The target was ribosome-binding factor A from Cardiobacteriaceae.

Target sequence: MAHGVDRTRRIGEQMRRDLAQALVDIVHHPHASLLSFTAVHLTRDLSFAKVYVTHVLDNEEERSELVAELNAKAGQFRHYLAKNLSIRKVPELQFYYDQSVEYGARMEQLLTHLVKDSEHKD

Starting minibinder: MSKRSRELILEILDLSEELFPEDVRVLSQLLAEGKNAELVDDALGAVERAEAEDYGNYSKDHKAFVPTFIRAMRIIAEVVRNA

Backbone model:
Amino acid sequence: MAHGVDRTRRIGEQMRRDLAQALVDIVHHPHASLLSFTAVHLTRDLSFAKVYVTHVLDNEEERSELVAELNAKAGQFRHYLAKNLSIRKVPELQFYYDQSVEYGARMEQLLTHLVKDSEHKD
Amino acid sequence: MSKRSRELILEILDLSEELFPEDVRVLSQLLAEGKNAELVDDALGAVERAEAEDYGNYSKDHKAFVPTFIRAMRIIAEVVRNA
Repeated sequence: MAHGVDRTRRIGEQMRRDLAQALVDIVHHPHASLLSFTAVHLTRDLSFAKVYVTHVLDNEEERSELVAELNAKAGQFRHYLAKNLSIRKVPELQFYYDQSVEYGARMEQLLTHLVKDSEHKD
Repeated sequence: MSKRSRELILEILDLSEELFPEDVRVLSQLLAEGKNAELVDDALGAVERAEAEDYGNYSKDHKAFVPTFIRAMRIIAEVVRNA
């Protein structure tokens, strides 16, 4: 068995590719072909996977609708994965919109506060 | 370490969970257990792992977050080391 982080990263990447193939058959959302699965983060016991998605149009209202539809169809994605047998145990899936850019700005704000707090000894 | 610094570190880890879930899990547990020396070591270990990783399959936005995560882990290690 591959060592922890490397194994789950490899399995997650294979799942990302398999999910991308299933996308056009399962999701009938307008502009579904403009979706991209950006990452799959899998728990070590393979029971749960966070699936991150982005959309070329990047419309905030469409983000919520997209995520809701993907989560409503998680069972169909799991069924597709089971048929392809990319992994032995098919995890529960939860879909999230990829917010990495927004997190970067918030992170910089938090880091500034942390440094200031540490310099002022309580 | 102050209560505010601890709260800020937890928020920093929470924002990092999307891209670095295993590192976040370990660091959050060490913070909660008060194992400061191990927290410093594992935060610096997370820097080394992130610097060594091949991000060829990551999205542009995920790649852009990596330097921010690295800097965050170095700052956390420094703050915890000096606490």

Every structure and effect on binding described here was computed, not measured.

As a result of mutating the binder's glutamate 51 to lysine and histidine 62 to glutamine, predicted affinity rose sharply. Position 51, in helix 3, made no lasting target contact either way. In helix 4, His62 had hydrogen-bonded to target Asp98; Gln62 instead bonded to target His41 and rested against Tyr52, while binder Ser59 took over Asp98. This reorganization plausibly helped, although neither mutation was tested alone. The candidate became the reference, the design to build on and beat.

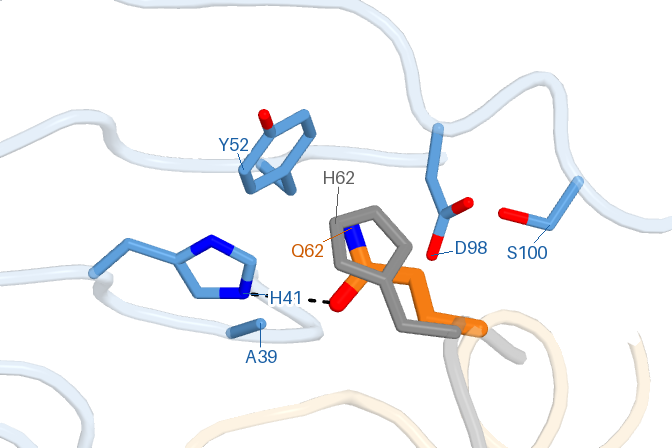
Histidine 62 (gray) to glutamine (orange), with target His41, Tyr52 and Asp98 in blue. Dashes in these pictures mark polar contacts in a single prediction; some don't hold up in repeat predictions, and the text doesn't count them.

The next candidate, aspartate 61 to asparagine with threonine 68 to isoleucine, hurt predicted binding badly. Both positions lay in helix 4. Asn61 kept the contact with target Val101, and Ile68 added target Gly104 to Met107, but binder Glu18 stopped packing against target Tyr52. These shifts did not readily explain so large a loss, and the pair was discarded.

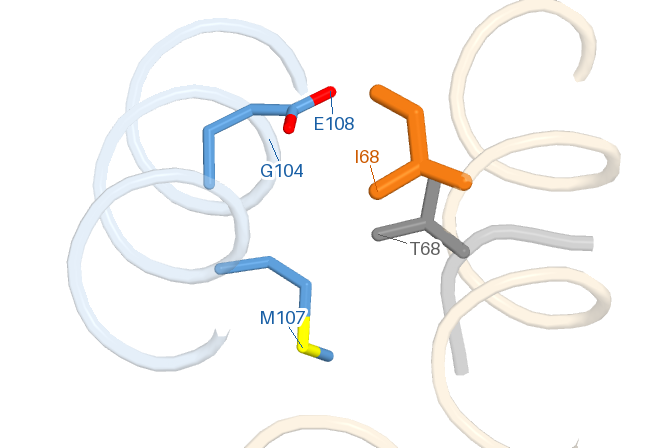
Threonine 68 to isoleucine, beside target Gly104, Met107 and Glu108.

Changing isoleucine 12 to leucine and leucine 19 to methionine, both in helix 1, greatly weakened computed affinity. Ile12 had nestled among target Met107, Leu110 and Leu111, whereas Leu19 only grazed the target. The candidate could not be placed reliably, so a need for isoleucine's particular branching remained a guess.

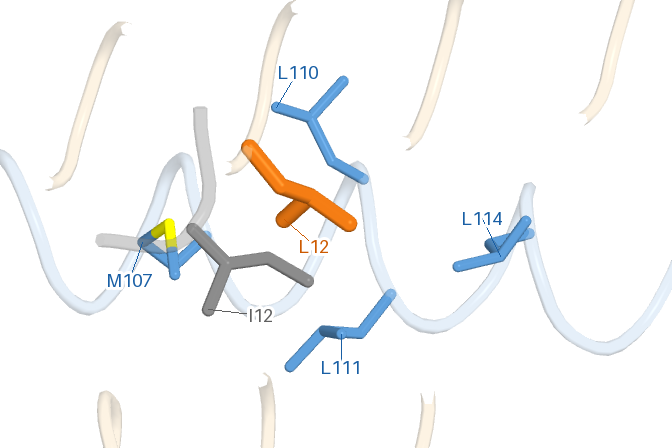
Isoleucine 12 to leucine, among target Met107, Leu110 and Leu111.

With aspartate 61 to tyrosine and alanine 72 to isoleucine, the binder was modelled to associate far less readily than the reference. No dependable arrangement emerged. Asp61 had touched target Val101, and Ala72, also in helix 4, had faced target Met107 and Leu111. Either larger side chain may have crowded the interface.

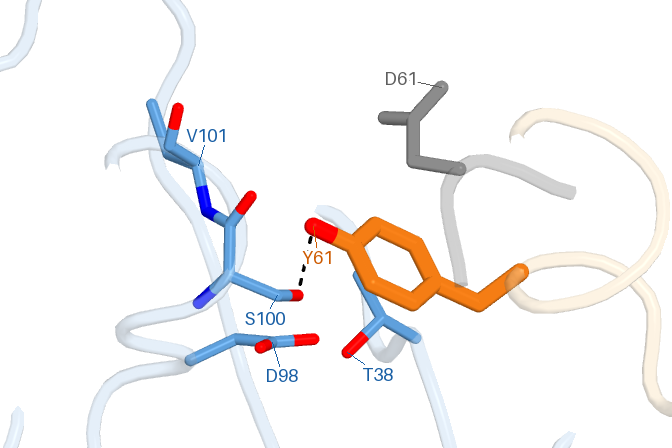
Aspartate 61 to tyrosine, near target Asp98, Ser100 and Val101.

Serine 5 to glutamine with threonine 68 to isoleucine was predicted to strengthen binding. In helix 1, Gln5 gave up serine's hydrogen bonds to target Asp117 and leaned on Leu114, while binder Arg4 formed a salt bridge with that aspartate. Ile68, larger and less polar than threonine, spread from target Met107 onto Gly104 and Glu108. Since it had also appeared in a losing pair, its partner mutation seemed to matter. Both changes entered the reference.

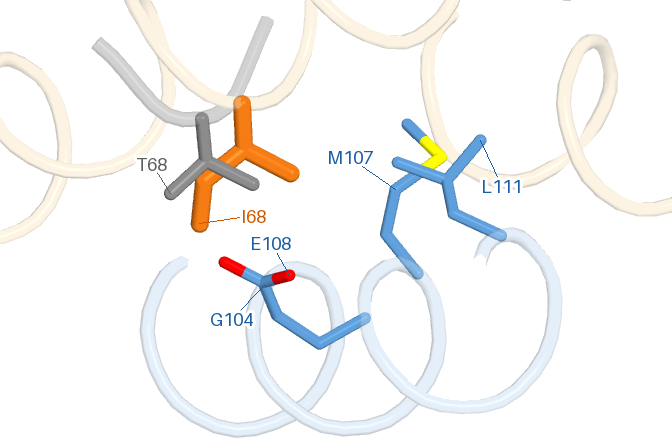
Threonine 68 to isoleucine, with target Gly104, Met107, Glu108 and Leu111.

Once serine 59 was changed to tyrosine and isoleucine 68 to histidine, the binder was expected to grip much more loosely. His68 kept isoleucine's contacts and added a hydrogen bond to target Glu108. In the loop, however, Tyr59 lost serine's hold on target Thr38 and Asp98, suggesting that this site suited a small hydrogen-bond donor. The reference stood.

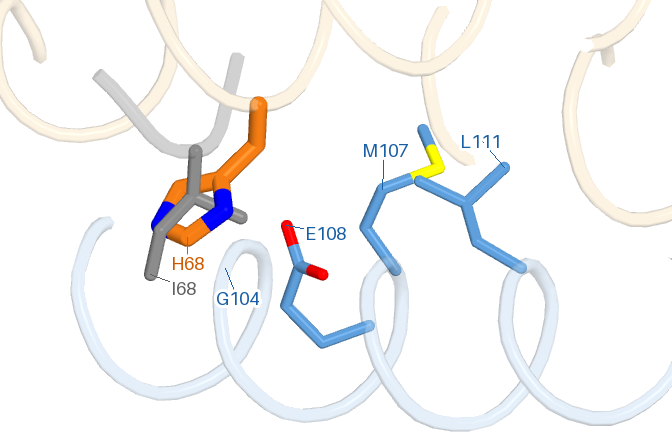
Isoleucine 68 to histidine, facing target Gly104, Met107 and Glu108.

Following leucine 8 to methionine and glutamine 62 to valine, predicted affinity fell steeply. Met8, in helix 1, added target Leu110 to leucine's contacts with His113 and Leu114. Val62, short and nonpolar, could not reproduce the hydrogen bond to target His41, and binder Tyr58 and Ser59 also lost contacts. Disruption of this cluster probably outweighed any extra packing.

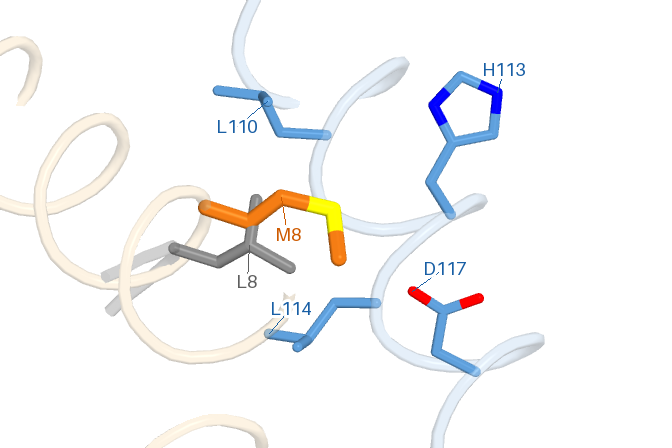
Leucine 8 to methionine, alongside target Leu110, His113 and Leu114.

Next came leucine 19 to methionine with aspartate 61 to asparagine, which hurt modelled binding. Residue 19 remained at the fringe of the interface. Asn61 still touched target Val101 and removed a negative charge near target Asp98, which might ordinarily help. Binder Glu18 lost its hydrogen bond to target Tyr52, a possible cost, but the cause was unclear.

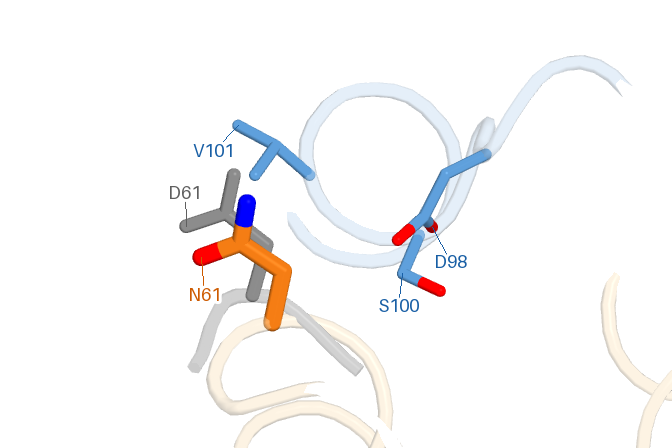
Aspartate 61 to asparagine, near target Asp98, Ser100 and Val101.

Glutamine 5 to tryptophan with aspartate 54 to leucine markedly weakened predicted affinity. Trp5 traded packing on target Leu114 for a backbone hydrogen bond with Asp117, and loop residue 54 lost its faint contact with target Val5. Perhaps more importantly, binder Glu18 and Tyr58 released target Tyr52 and His41, respectively.

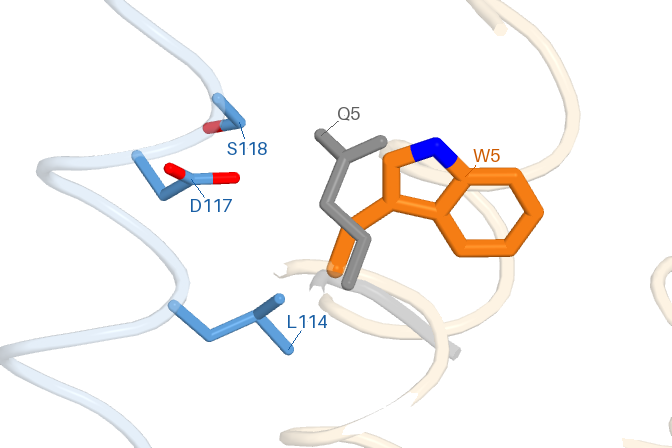
Glutamine 5 to tryptophan, beside target Leu114, Asp117 and Ser118.

The candidate carrying aspartate 61 to leucine and arginine 71 to tyrosine was computed to associate much less readily than the reference. Arg71, in helix 4, had formed a salt bridge with target Glu108 that neutral tyrosine could not supply. That was a plausible penalty, but the complex was too uncertain to reveal the new contacts.

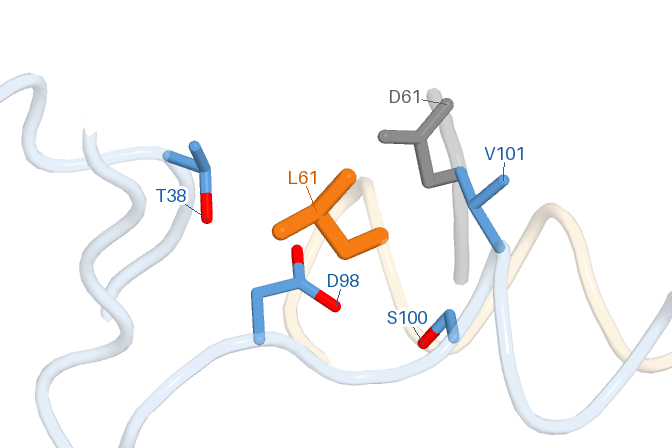
Aspartate 61 to leucine, with target Thr38, Asp98 and Val101.

Glutamine 62 to serine with valine 79 to tryptophan was predicted to weaken binding severely, and yielded no trustworthy structure. Serine may have been too short to reach target His41. Alternatively, tryptophan may have been too bulky for the spot where Val79, in helix 4, had met target Leu114.

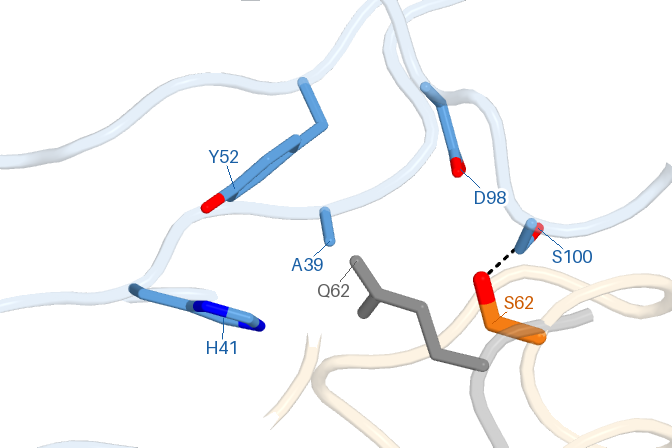
Glutamine 62 to serine, near target His41, Tyr52 and Asp98.

Once leucine 8 was mutated to phenylalanine and tyrosine 58 to alanine, the modelled grip became far looser. Phe8 touched target His113 and Leu114 just as leucine had. In the loop, Ala58 merely brushed target His41, against which tyrosine had packed, making the missing ring the likelier cause.

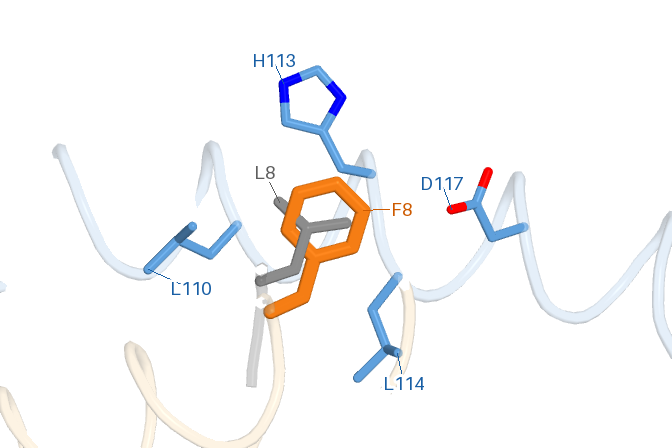
Leucine 8 to phenylalanine, beside target Leu110, His113 and Leu114.

As a result of arginine 4 to lysine and tyrosine 58 to threonine, computed affinity dropped sharply. Lys4, in helix 1, preserved the positive charge but not the salt bridge to target Asp117, and Thr58 only skimmed target His41. Two losing candidates with smaller residues at 58 pointed to a role for tyrosine, though neither isolated it.

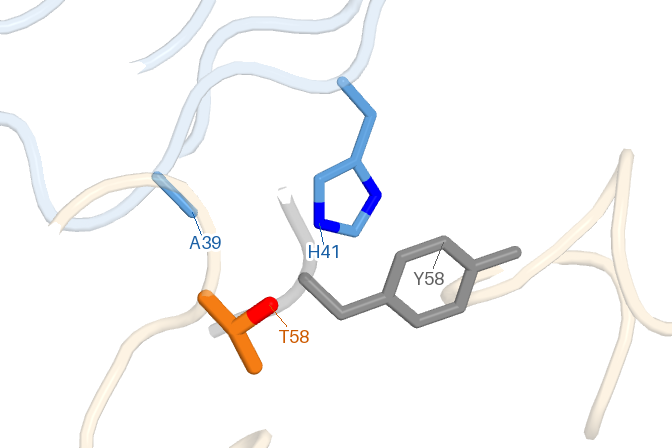
Tyrosine 58 to threonine, next to target Ala39 and His41.

Another pairing, glutamate 11 to tryptophan with isoleucine 75 to valine, hurt predicted binding. Trp11, in helix 1, stayed against target Leu110 but forfeited the salt bridge to Arg106. Val75, in helix 4, still reached target Leu111, Leu114 and Val115 despite being a carbon smaller. Lost charge pairing or thinner packing could have accounted for the decline.

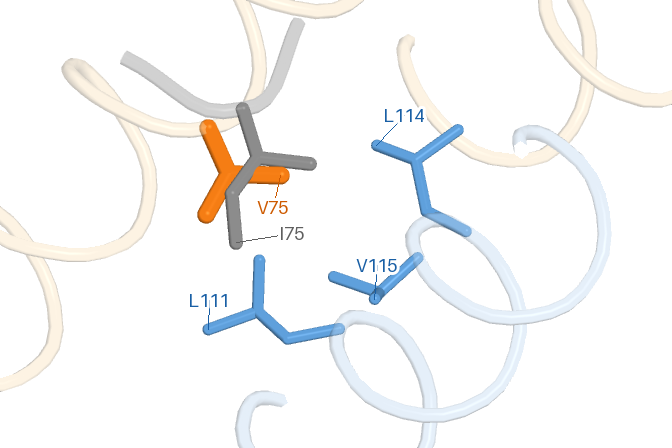
Isoleucine 75 to valine, among target Leu111, Leu114 and Val115.

Glutamate 18 to methionine with aspartate 61 to serine left predicted affinity about as it was. Glu18, in helix 1, had bonded to and packed against target Tyr52; Met18 made a backbone hydrogen bond there and lay against target Gln99 and Ser100. Ser61 exchanged contact with target Val101 for a hydrogen bond to Ser100, and shed the charge near Asp98. Gains and losses apparently balanced, and neither mutation was kept.

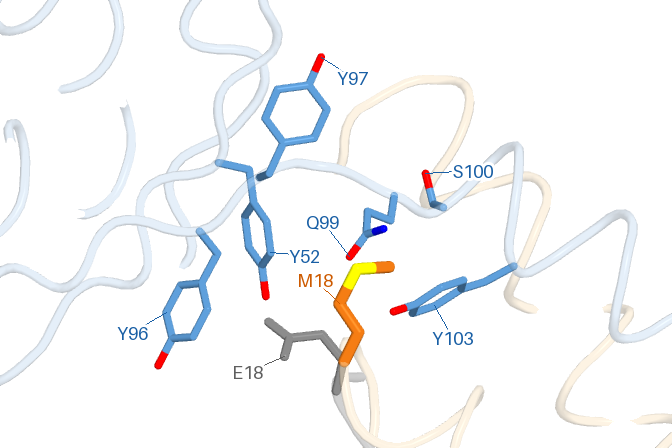
Glutamate 18 to methionine, near target Tyr52, Gln99 and Ser100.

After arginine 4 to alanine and leucine 15 to glutamate, the binder was expected to hold the target far more loosely. Ala4 lost the salt bridge to target Asp117. Glu15, in helix 1, gained one with target Arg106 but abandoned leucine's packing on Tyr103 and Met107. The new ion pair seemingly could not repay those losses.

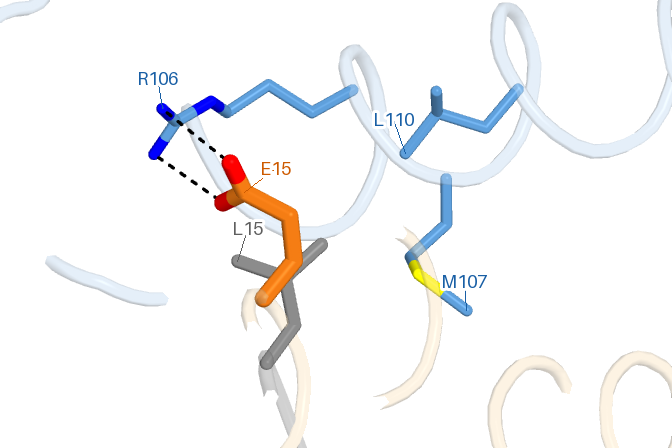
Leucine 15 to glutamate, facing target Arg106, Met107 and Leu110.

The best design overall carried serine 5 to glutamine, glutamate 51 to lysine, histidine 62 to glutamine and threonine 68 to isoleucine. It had a confidently modelled interface and was predicted to bind far better than the starting minibinder.

Final sequence: MSKRQRELILEILDLSEELFPEDVRVLSQLLAEGKNAELVDDALGAVERAKAEDYGNYSKDQKAFVPIFIRAMRIIAEVVRNA

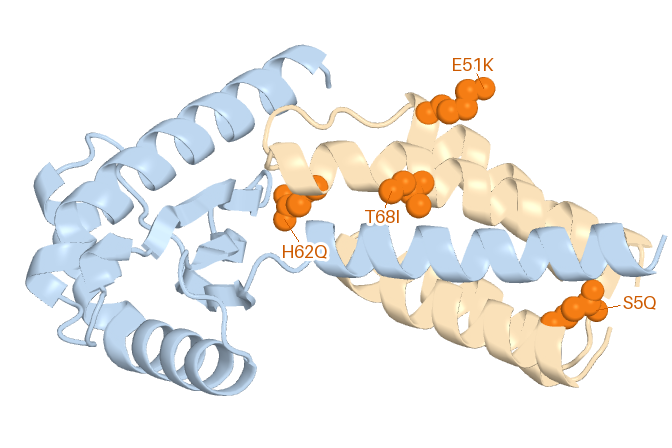
The final complex, with the target pale blue, the binder pale orange and the mutated side chains as orange spheres.

The predictions favored a binder that covered the target helix from Tyr103 to Val115 with nonpolar side chains: Leu8, Ile9, Ile12 and Leu15 from helix 1, and Phe65, Ile68, a small Ala72, Ile75 and Val79 from helix 4. Around this core, binder Arg4, Glu11 and Arg71 supplied opposite charges for target Asp117, Arg106 and Glu108. At the target's neighboring strands and loop, the preferred binder residues were an aromatic Tyr58 and a hydrogen-bonding Gln62 for His41, and a small, polar Ser59 for Asp98.

Because mutations came in pairs, lessons about single positions remained inferences. Binder positions 18 and 61 tolerated methionine and serine together, but the predictions disfavored candidates that shortened residues 58 or 62, enlarged 59, 72 or 79, put a large hydrophobic residue at 61, charged position 15 or broke the flanking salt bridges.